A loop tryptophan stood out at the edge of a largely hydrophobic set of strands on the target, a Tim44-like domain-containing protein from Pseudomonadota. A nanobody facing this site was edited stepwise, each variant being compared with the best design so far, called the reference. All structures and changes in binding were computed, not measured.

Target: MYAEIKLDIDERHGATQRTEVVTLNADVLEASEEGHRQIVSVRFHGMLREDSEQATPFDETWHLSRPADASRGWVVAGIQQNI

Starting nanobody: QVQLVESGGGLVQAGGSLRLSCAASGNLSIFNIVGWYRQTPGSQRELVATILIIRGSGAGNTNYVDSVKGRFTISGDNAKNTVYLQMSSLKPEDTAVYYCNLIQISLSERGVDDYWGQGTQVTVSS

Here is the predicted structure of the unmutated complex.
Amino acid sequence: MYAEIKLDIDERHGATQRTEVVTLNADVLEASEEGHRQIVSVRFHGMLREDSEQATPFDETWHLSRPADASRGWVVAGIQQNI
Amino acid sequence: QVQLVESGGGLVQAGGSLRLSCAASGNLSIFNIVGWYRQTPGSQRELVATILIIRGSGAGNTNYVDSVKGRFTISGDNAKNTVYLQMSSLKPEDTAVYYCNLIQISLSERGVDDYWGQGTQVTVSS
């Protein structure tokens, strides 16, 4: 399910590969509480360019969670590729 | 490091209004999800509203829990690194400590960090 994509979208240069975000959009799809956990789901989608190649689309949804009792902070519970 | 400071709480009569502020300082990422939560003694922190903040652009979409839809509005001011919660038509059941949370998203690291303020009391009298 999870595809590992190395993205260098901050100012730091990657070791062997350069990825440039050409466009990037984000949408919070859900912010809810489920049982004893709080859930935030955010979709990231846009276009990437690697090593000066043609831009290609990306589209993925991040699922974030935390226990509602505040025992721990938010973590990435999963990442889903939409394409 | 990110620090959050809430302000704007206080005592208000039912039907009244308050505006909460959450000012952020420190090293913000490009994508942050800012949320307001509230808690009464003996209960868990309840999600109230979220807003997507994109540094250098503007506020993205918002989300609200059903109990506050139509009464509360979350908004952002990127120039001030501040998020607001405008609360209107307040009810006694809105009485709580309100906390600001910032989820700092790193797409390159595929991870998040989050930060909390210390809270601000809102008391709605009938």
């Amino acid at each position: 399910m999870y595809a590992e994509i190395k993205l260098d979208i901050d100012e730091r240069h990657g070791a062997t590969q350069r990825t440039e975000v050409v466009t990037l959009n984000a949408d919070v799809l859900e912010a809810s509480e489920e049982g004893h956990r709080q859930i935030v789901s955010v979709r990231f989608h846009g276009m990437l360019r690697e090593d000066s190649e043609q831009a290609t689309p990306f589209d993925e949804t991040w699922h974030l969670s935390r226990p509602a009792d505040a025992s721990r902070g938010w973590v990435v519970a999963g990442i889903q590729q939409n394409i | 490091q990110v620090q959050l400071v809430e302000s704007g709480g206080g005592l208000v009569q039912a039907g009244g209004s308050l505006r909460l502020s959450c000012a952020a300082s420190g090293n913000l990422s490009i994508f942050n999800i800012v949320g307001w939560y509230r808690q009464t003694p003996g209960s868990q922190r309840e999600l109230v509203a979220t807003i997507l903040i994109i540094r250098g652009s503007g506020a993205g979409n918002t989300n609200y829990v059903d109990s506050v839809k139509g009464r509360f509005t979350i908004s952002g001011d990127n120039a001030k690194n501040t998020v607001y919660l405008q609360m209107s038509s307040l009810k006694p059941e809105d009485t709580a400590v309100y906390y600001c949370n910032l989820i700092q998203i790193s797409l390159s690291e595929r991870g998040v960090d989050d930060y909390w303020g210390q809270g601000t009391q809102v008391t709605v009298s009938s």

Numbering is sequential along each chain, not an antibody scheme. Edited residues are always the binder's, and their contact partners the target's.

## Step 1

Histidine went in place of Phe31, asparagine of Gly111 and glutamate of Asp114. Phe31 had rested on target Leu24, Ala26 and Phe44, Gly111 had grazed Trp62 and Val76, and Asp114 had hydrogen-bonded to the Trp74 backbone. The prediction was a large loss in affinity. No reliable pose emerged, though polar histidine may suit that hydrophobic patch poorly.

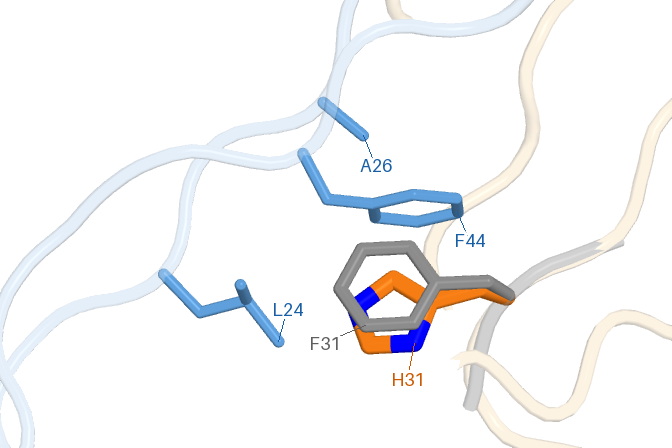
Histidine (new, orange) in place of Phe31 (old, gray), overlaid on the earlier pose, with target Leu24, Ala26 and Phe44 (blue). Each close-up shows one of several predicted models, with close polar atoms joined by dashes; the text goes by what most predictions agree on, which may be fewer bonds.

## Step 2

Leucine went in place of Ile30, phenylalanine of Leu107 and alanine of Ser108. Only Leu107 had made firm contact, with target Leu24, Phe44 and Trp62. This binder was predicted to outperform the reference and replaced it. Phe107 met Ile9, Phe44, Phe58 and Trp62, while Leu30 reached Ile5 and Ala108 reached Ile9. The ring plausibly complemented the target's aromatic cluster, although all three edits added contacts.

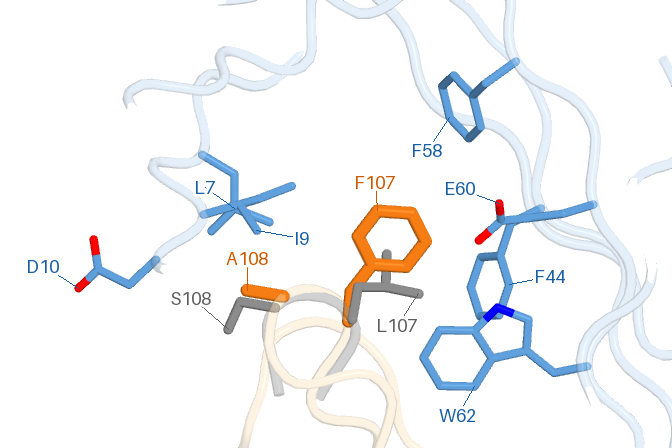
Phenylalanine in place of Leu107 and alanine of Ser108, with target Ile9, Phe44, Phe58 and Trp62.

## Step 3

Glycine went in place of Ser57, asparagine of Ser106 and valine of Arg110. The serines had only brushed the target, whereas Arg110 had formed a salt bridge with Glu60 and touched Trp62 and Ile79. The edits raised predicted affinity and were kept. Val110 lay against target Arg12 and Trp62. The salt bridge seemed dispensable, perhaps because removing a positive charge near Arg12 compensated.

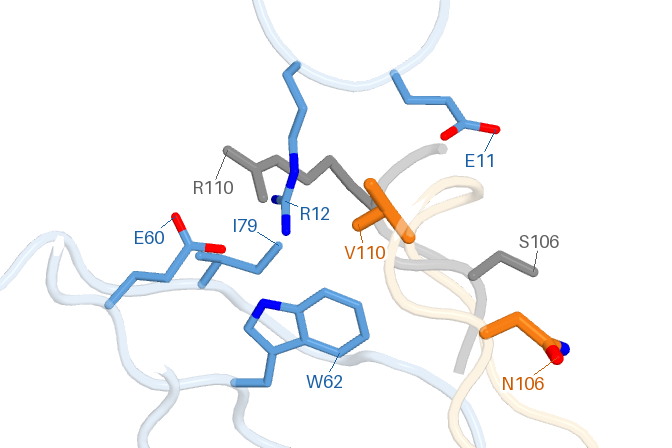
Valine in place of Arg110 and asparagine of Ser106, with target Arg12, Glu60 and Trp62.

## Step 4

The edits put leucine in place of Phe31, tyrosine of Phe107 and glycine of Ala108. Both phenylalanines had contacted target Leu24 and Phe44, while Ala108 had skimmed Glu11. In the model, this variant bound far worse than the reference. Its pose was uncertain, but losing one ring and adding a hydroxyl to the other may have spoiled nonpolar packing.

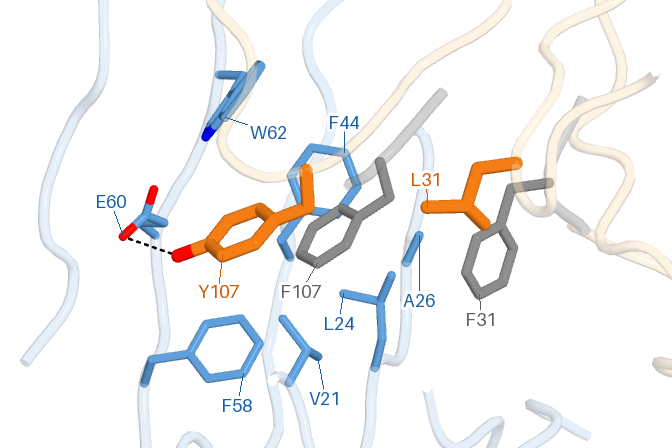
Tyrosine in place of Phe107 and leucine of Phe31, with target Leu24, Phe44 and Trp62.

## Step 5

Phenylalanine went in place of Ile33, histidine of Gly111 and tyrosine of Asp114. Ile33 had sat against target Val28 and Val40, and Asp114 against Gly73 and Trp74. The variant was expected to bind far less avidly. It could not be placed reliably, possibly because three larger side chains crowded the interface.

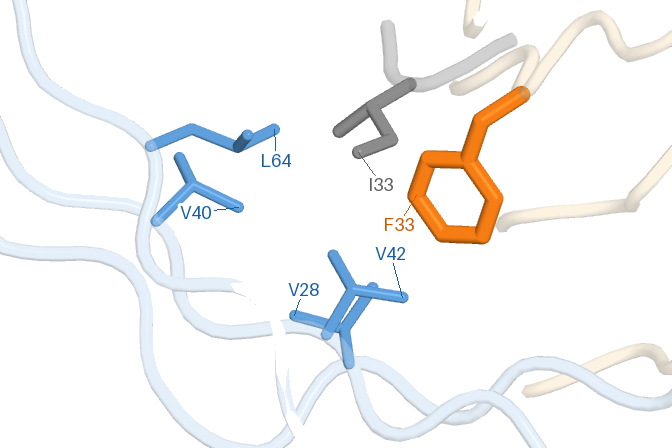
Phenylalanine in place of Ile33, with target Val28, Val40 and Val42.

## Step 6

Glutamine went in place of Asn101, leucine of Phe107 and glycine of Glu109. Asn101 had hydrogen-bonded to target Trp74, Phe107 had occupied the aromatic cluster, and Glu109 had lain near the like-charged Glu11. A large loss in affinity was predicted, with no dependable pose. Any relief of repulsion was apparently outweighed.

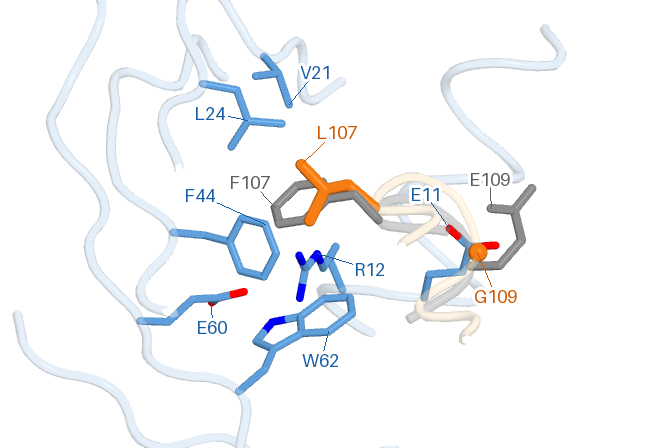
Leucine in place of Phe107 and glycine of Glu109, overlaid on the earlier pose, with target Glu11, Phe44 and Trp62.

## Step 7

Tyrosine went in place of Ile33, methionine of Ile103 and lysine of Val110. Ile33 had touched target Val28 and Val40; Ile103, Leu64 and Trp74; and Val110, Arg12 and Trp62. This binder underperformed the reference in the prediction. Lys110 paired with Glu60 and Met103 kept the old partners, but Tyr33 traded Val28 for Trp74. Framework contacts also rearranged, suggesting that added bulk altered the seating.

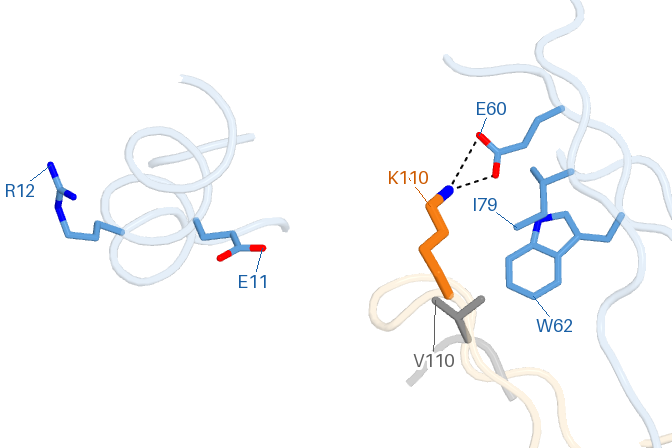
Lysine in place of Val110, with target Arg12, Glu60 and Trp62.

## Step 8

The edits put phenylalanine in place of Ile33 and serine in place of both Thr50 and Val110, whose respective partners had included target Val28, Ala31 and Trp62. They sharply lowered predicted affinity. No trustworthy pose explained why, though a ring at binder position 33 again accompanied a loss.

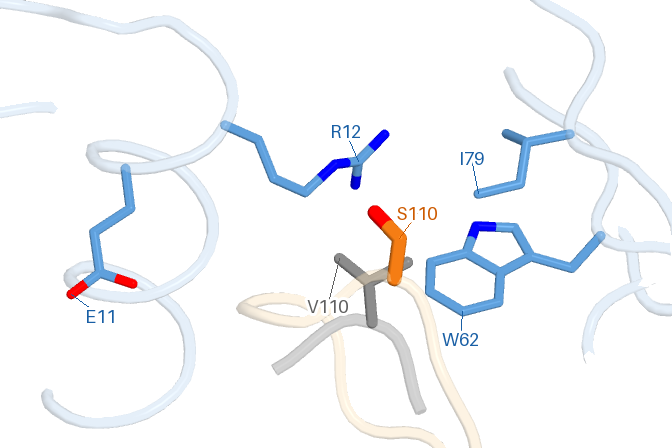
Serine in place of Val110, with target Arg12 and Trp62.

## Step 9

Tyrosine went in place of Leu52, threonine of Val110 and isoleucine of Val112. Leu52 had covered target Ala26 and Val28; Val110, Arg12 and Trp62; and Val112, Leu64, Trp74 and Val75. Modelled binding was far worse than the reference's. Ile112 added Val76, but Tyr52 only skimmed Val28 and Thr110 kept just Trp62. Poorer packing by the two more polar residues may have contributed.

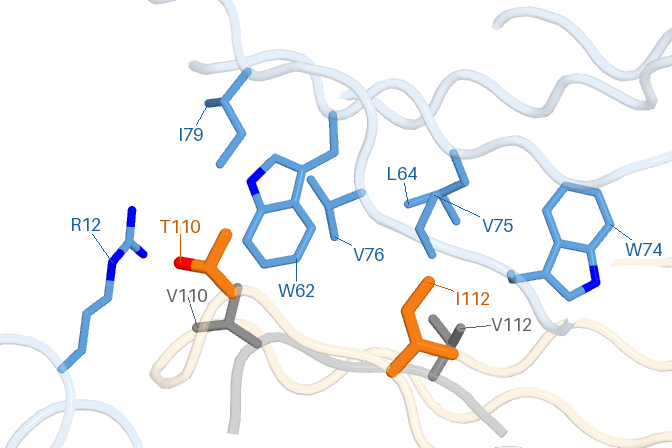
Isoleucine in place of Val112 and threonine of Val110, with target Trp62, Trp74 and Val76.

## Step 10

Asparagine went in place of Thr50, isoleucine of Gly111 and leucine of Val112. Thr50 had met target Ala31, Gly111 had made only glancing contact, and Val112 had leaned on Leu64, Trp74 and Val75. The variant was expected to bind less avidly. Leu112 gained Val76, but Asn50 touched only lightly and Ile111 found no stable partner. Lost framework contacts with target Ser32, Glu33 and Gln38 possibly outweighed the gain.

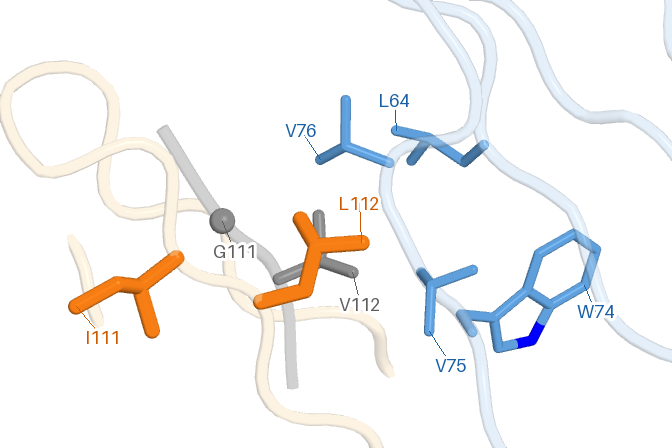
Leucine in place of Val112 and isoleucine of Gly111, with target Leu64, Trp74 and Val76.

## Step 11

Alanine went in place of Ile103, leucine of Phe107 and arginine of Val110. Ile103 had spanned target Leu64 and Trp74, and the other two had shared Arg12 and Trp62. The computed result was a large loss in affinity. Arg110 restored the Glu60 salt bridge, but Ala103 lost Leu64 and Leu107 retained only Phe44 and Trp62. The charge pair apparently could not replace hydrophobic packing.

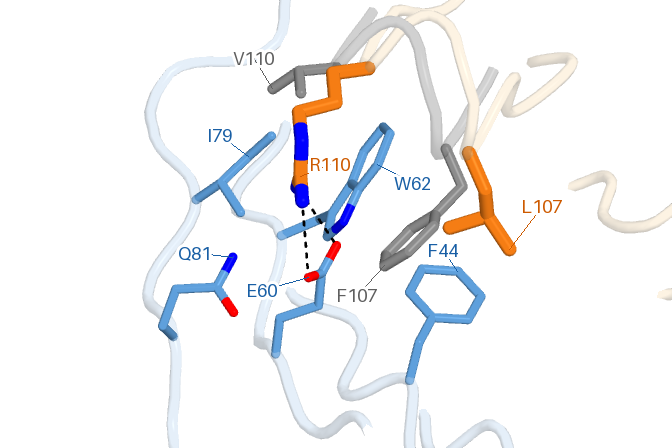
Leucine in place of Phe107 and arginine of Val110, the old binder overlaid on the new pose, with target Phe44, Glu60 and Trp62.

## Step 12

Aspartate went in place of Thr50, proline of Gly111 and tyrosine of Asp114. Thr50 had adjoined target Ala31, Gly111 had brushed Trp62, and Asp114 had held the Trp74 backbone. This binder was predicted to fall far short of the reference. Its pose was unresolved, leaving a charge beside Ala31, loop strain and a lost hydrogen bond as conjectures.

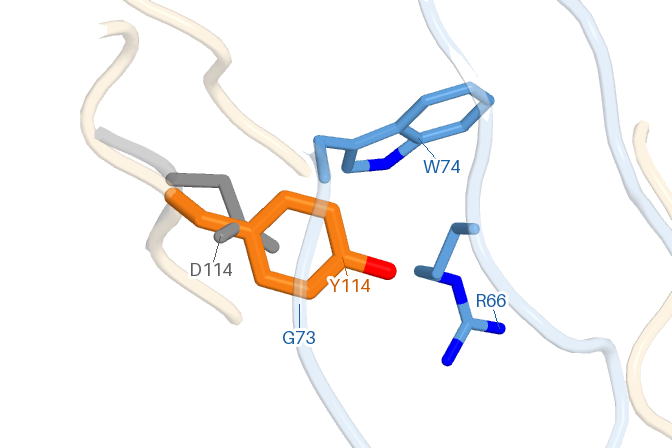
Tyrosine in place of Asp114, overlaid on the earlier pose, with target Arg66, Gly73 and Trp74.

## Step 13

Valine went in place of Ile54, leucine of Arg55 and lysine of Gln104. None of the old residues had consistently touched the target. The edits raised predicted affinity, giving a new reference. The new side chains made no stable contact either, so contacts did not explain the gain.

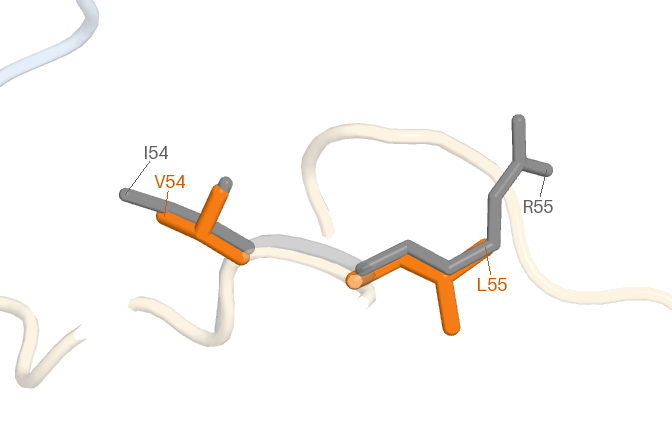
Valine in place of Ile54 and leucine of Arg55, with no target residue near enough to draw.

## Step 14

Proline went in place of both Phe31 and Phe107, and serine of Asp114. The rings had shared target Leu24 and Phe44, and Asp114 had engaged Gly73 and Trp74. The variant was modelled to bind far worse, with no credible pose. The prolines probably removed packing and may have distorted both loops.

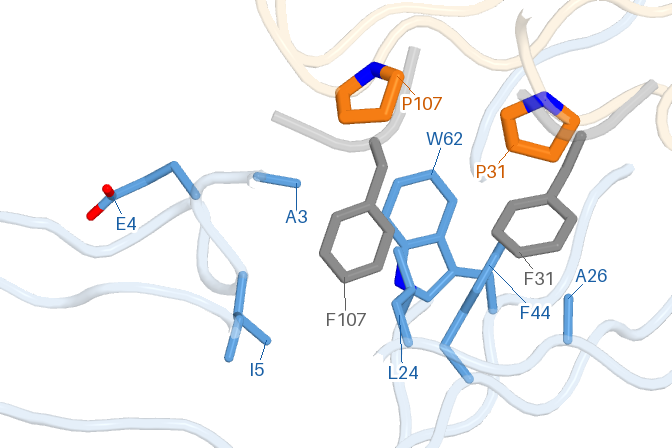
Proline in place of Phe31 and Phe107, overlaid on the earlier pose, with target Leu24, Phe44 and Trp62.

## Step 15

Threonine went in place of Asn101, leucine of Phe107 and serine of Glu109. Asn101 had hydrogen-bonded to target Trp74, Phe107 had contacted Ile5, Leu24, Phe44, Phe58 and Trp62, and Glu109 had lacked a regular partner. Far less avid binding was expected. Thr101 lost the hydrogen bond and Leu107 kept only Phe44 and Trp62; either could have been responsible.

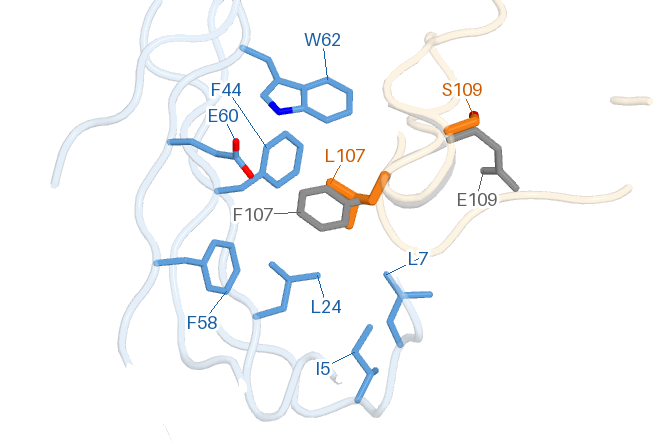
Leucine in place of Phe107 and serine of Glu109, with target Phe44, Phe58 and Trp62.

## Step 16

Methionine went in place of Phe31, tyrosine of Ile33 and proline of Ala108. Phe31 had covered target Leu24, Asn25, Ala26 and Phe44, Ile33 had met Val28 and Val40, and Ala108 had been unengaged. The prediction was a large loss in affinity. Met31 kept only Leu24 and Phe44, Tyr33 retained both valines, and Pro108 reached Thr19 and Val21. The binder shifted and shed framework contacts with target Gln38 and Ala68, suggesting a poorer overall fit.

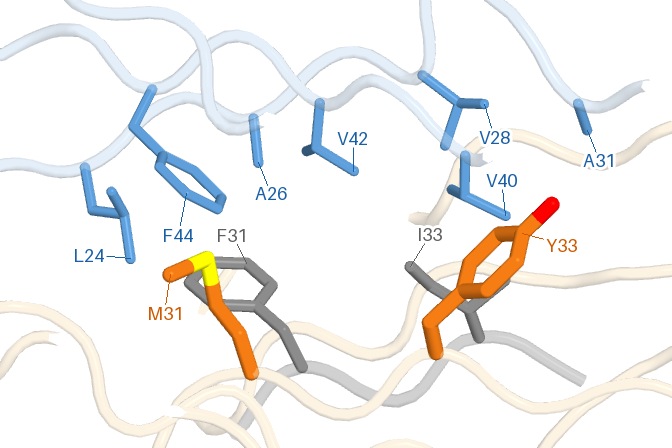
Methionine in place of Phe31 and tyrosine of Ile33, with target Leu24, Val28, Val40 and Phe44.

## Step 17

Threonine went in place of Ile103, arginine of Asn106 and alanine of Val110. Ile103 had pressed on target Leu64 and Trp74, while Val110 had contacted Trp62 and Asn106 had grazed it. The edits greatly lowered predicted affinity. Ala110 touched Arg12 and Trp62 and Arg106 stayed peripheral, but Thr103 scarcely reached its partners, a plausible cost of a smaller, polar side chain.

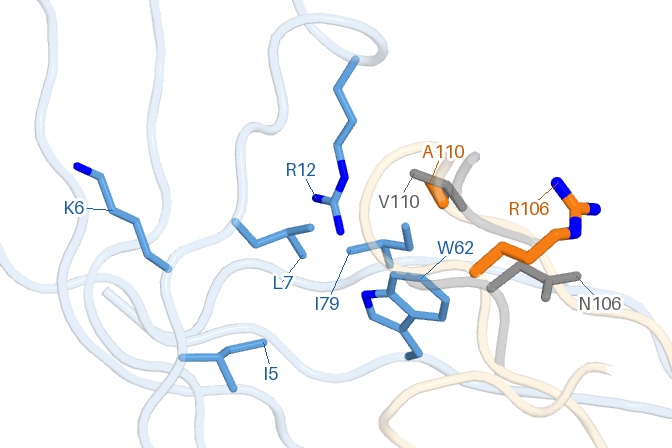
Alanine in place of Val110 and arginine of Asn106, with target Arg12 and Trp62.

## The resulting design

The best design combined the edits of steps 2, 3 and 13 and was predicted to bind far better than the start.

Final nanobody: QVQLVESGGGLVQAGGSLRLSCAASGNLSLFNIVGWYRQTPGSQRELVATILIVLGGGAGNTNYVDSVKGRFTISGDNAKNTVYLQMSSLKPEDTAVYYCNLIKINFAEVGVDDYWGQGTQVTVSS

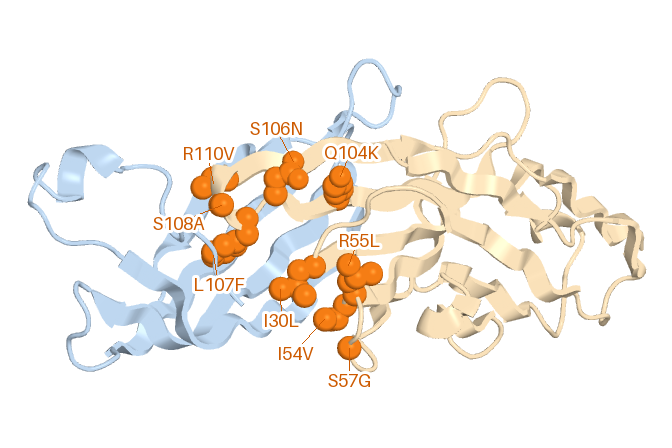
The final complex, with the target pale blue, the binder pale orange and side chains differing from the start as orange spheres.

Because edits came in groups, preferences at single positions remained inferences. The predictions favored phenylalanine at binder positions 31 and 107, both against target Leu24 and Phe44, with the latter also reaching Phe58 and Trp62. They favored branched aliphatic residues across the strands: binder Ile33 and Leu52 at target Val28, and binder Ile103 and Val112 at target Leu64 and the loop's Trp74. Short polar side chains, binder Asn101 and Asp114, supplied hydrogen bonds to that tryptophan, while framework Leu47 and Thr50 covered target Ala31. At binder position 110, valine sufficed without a salt bridge.

The predictions disfavored designs that replaced either phenylalanine, put a ring at position 33, shrank Ile103, enlarged Gly111, or altered Thr50, Asn101 or Asp114.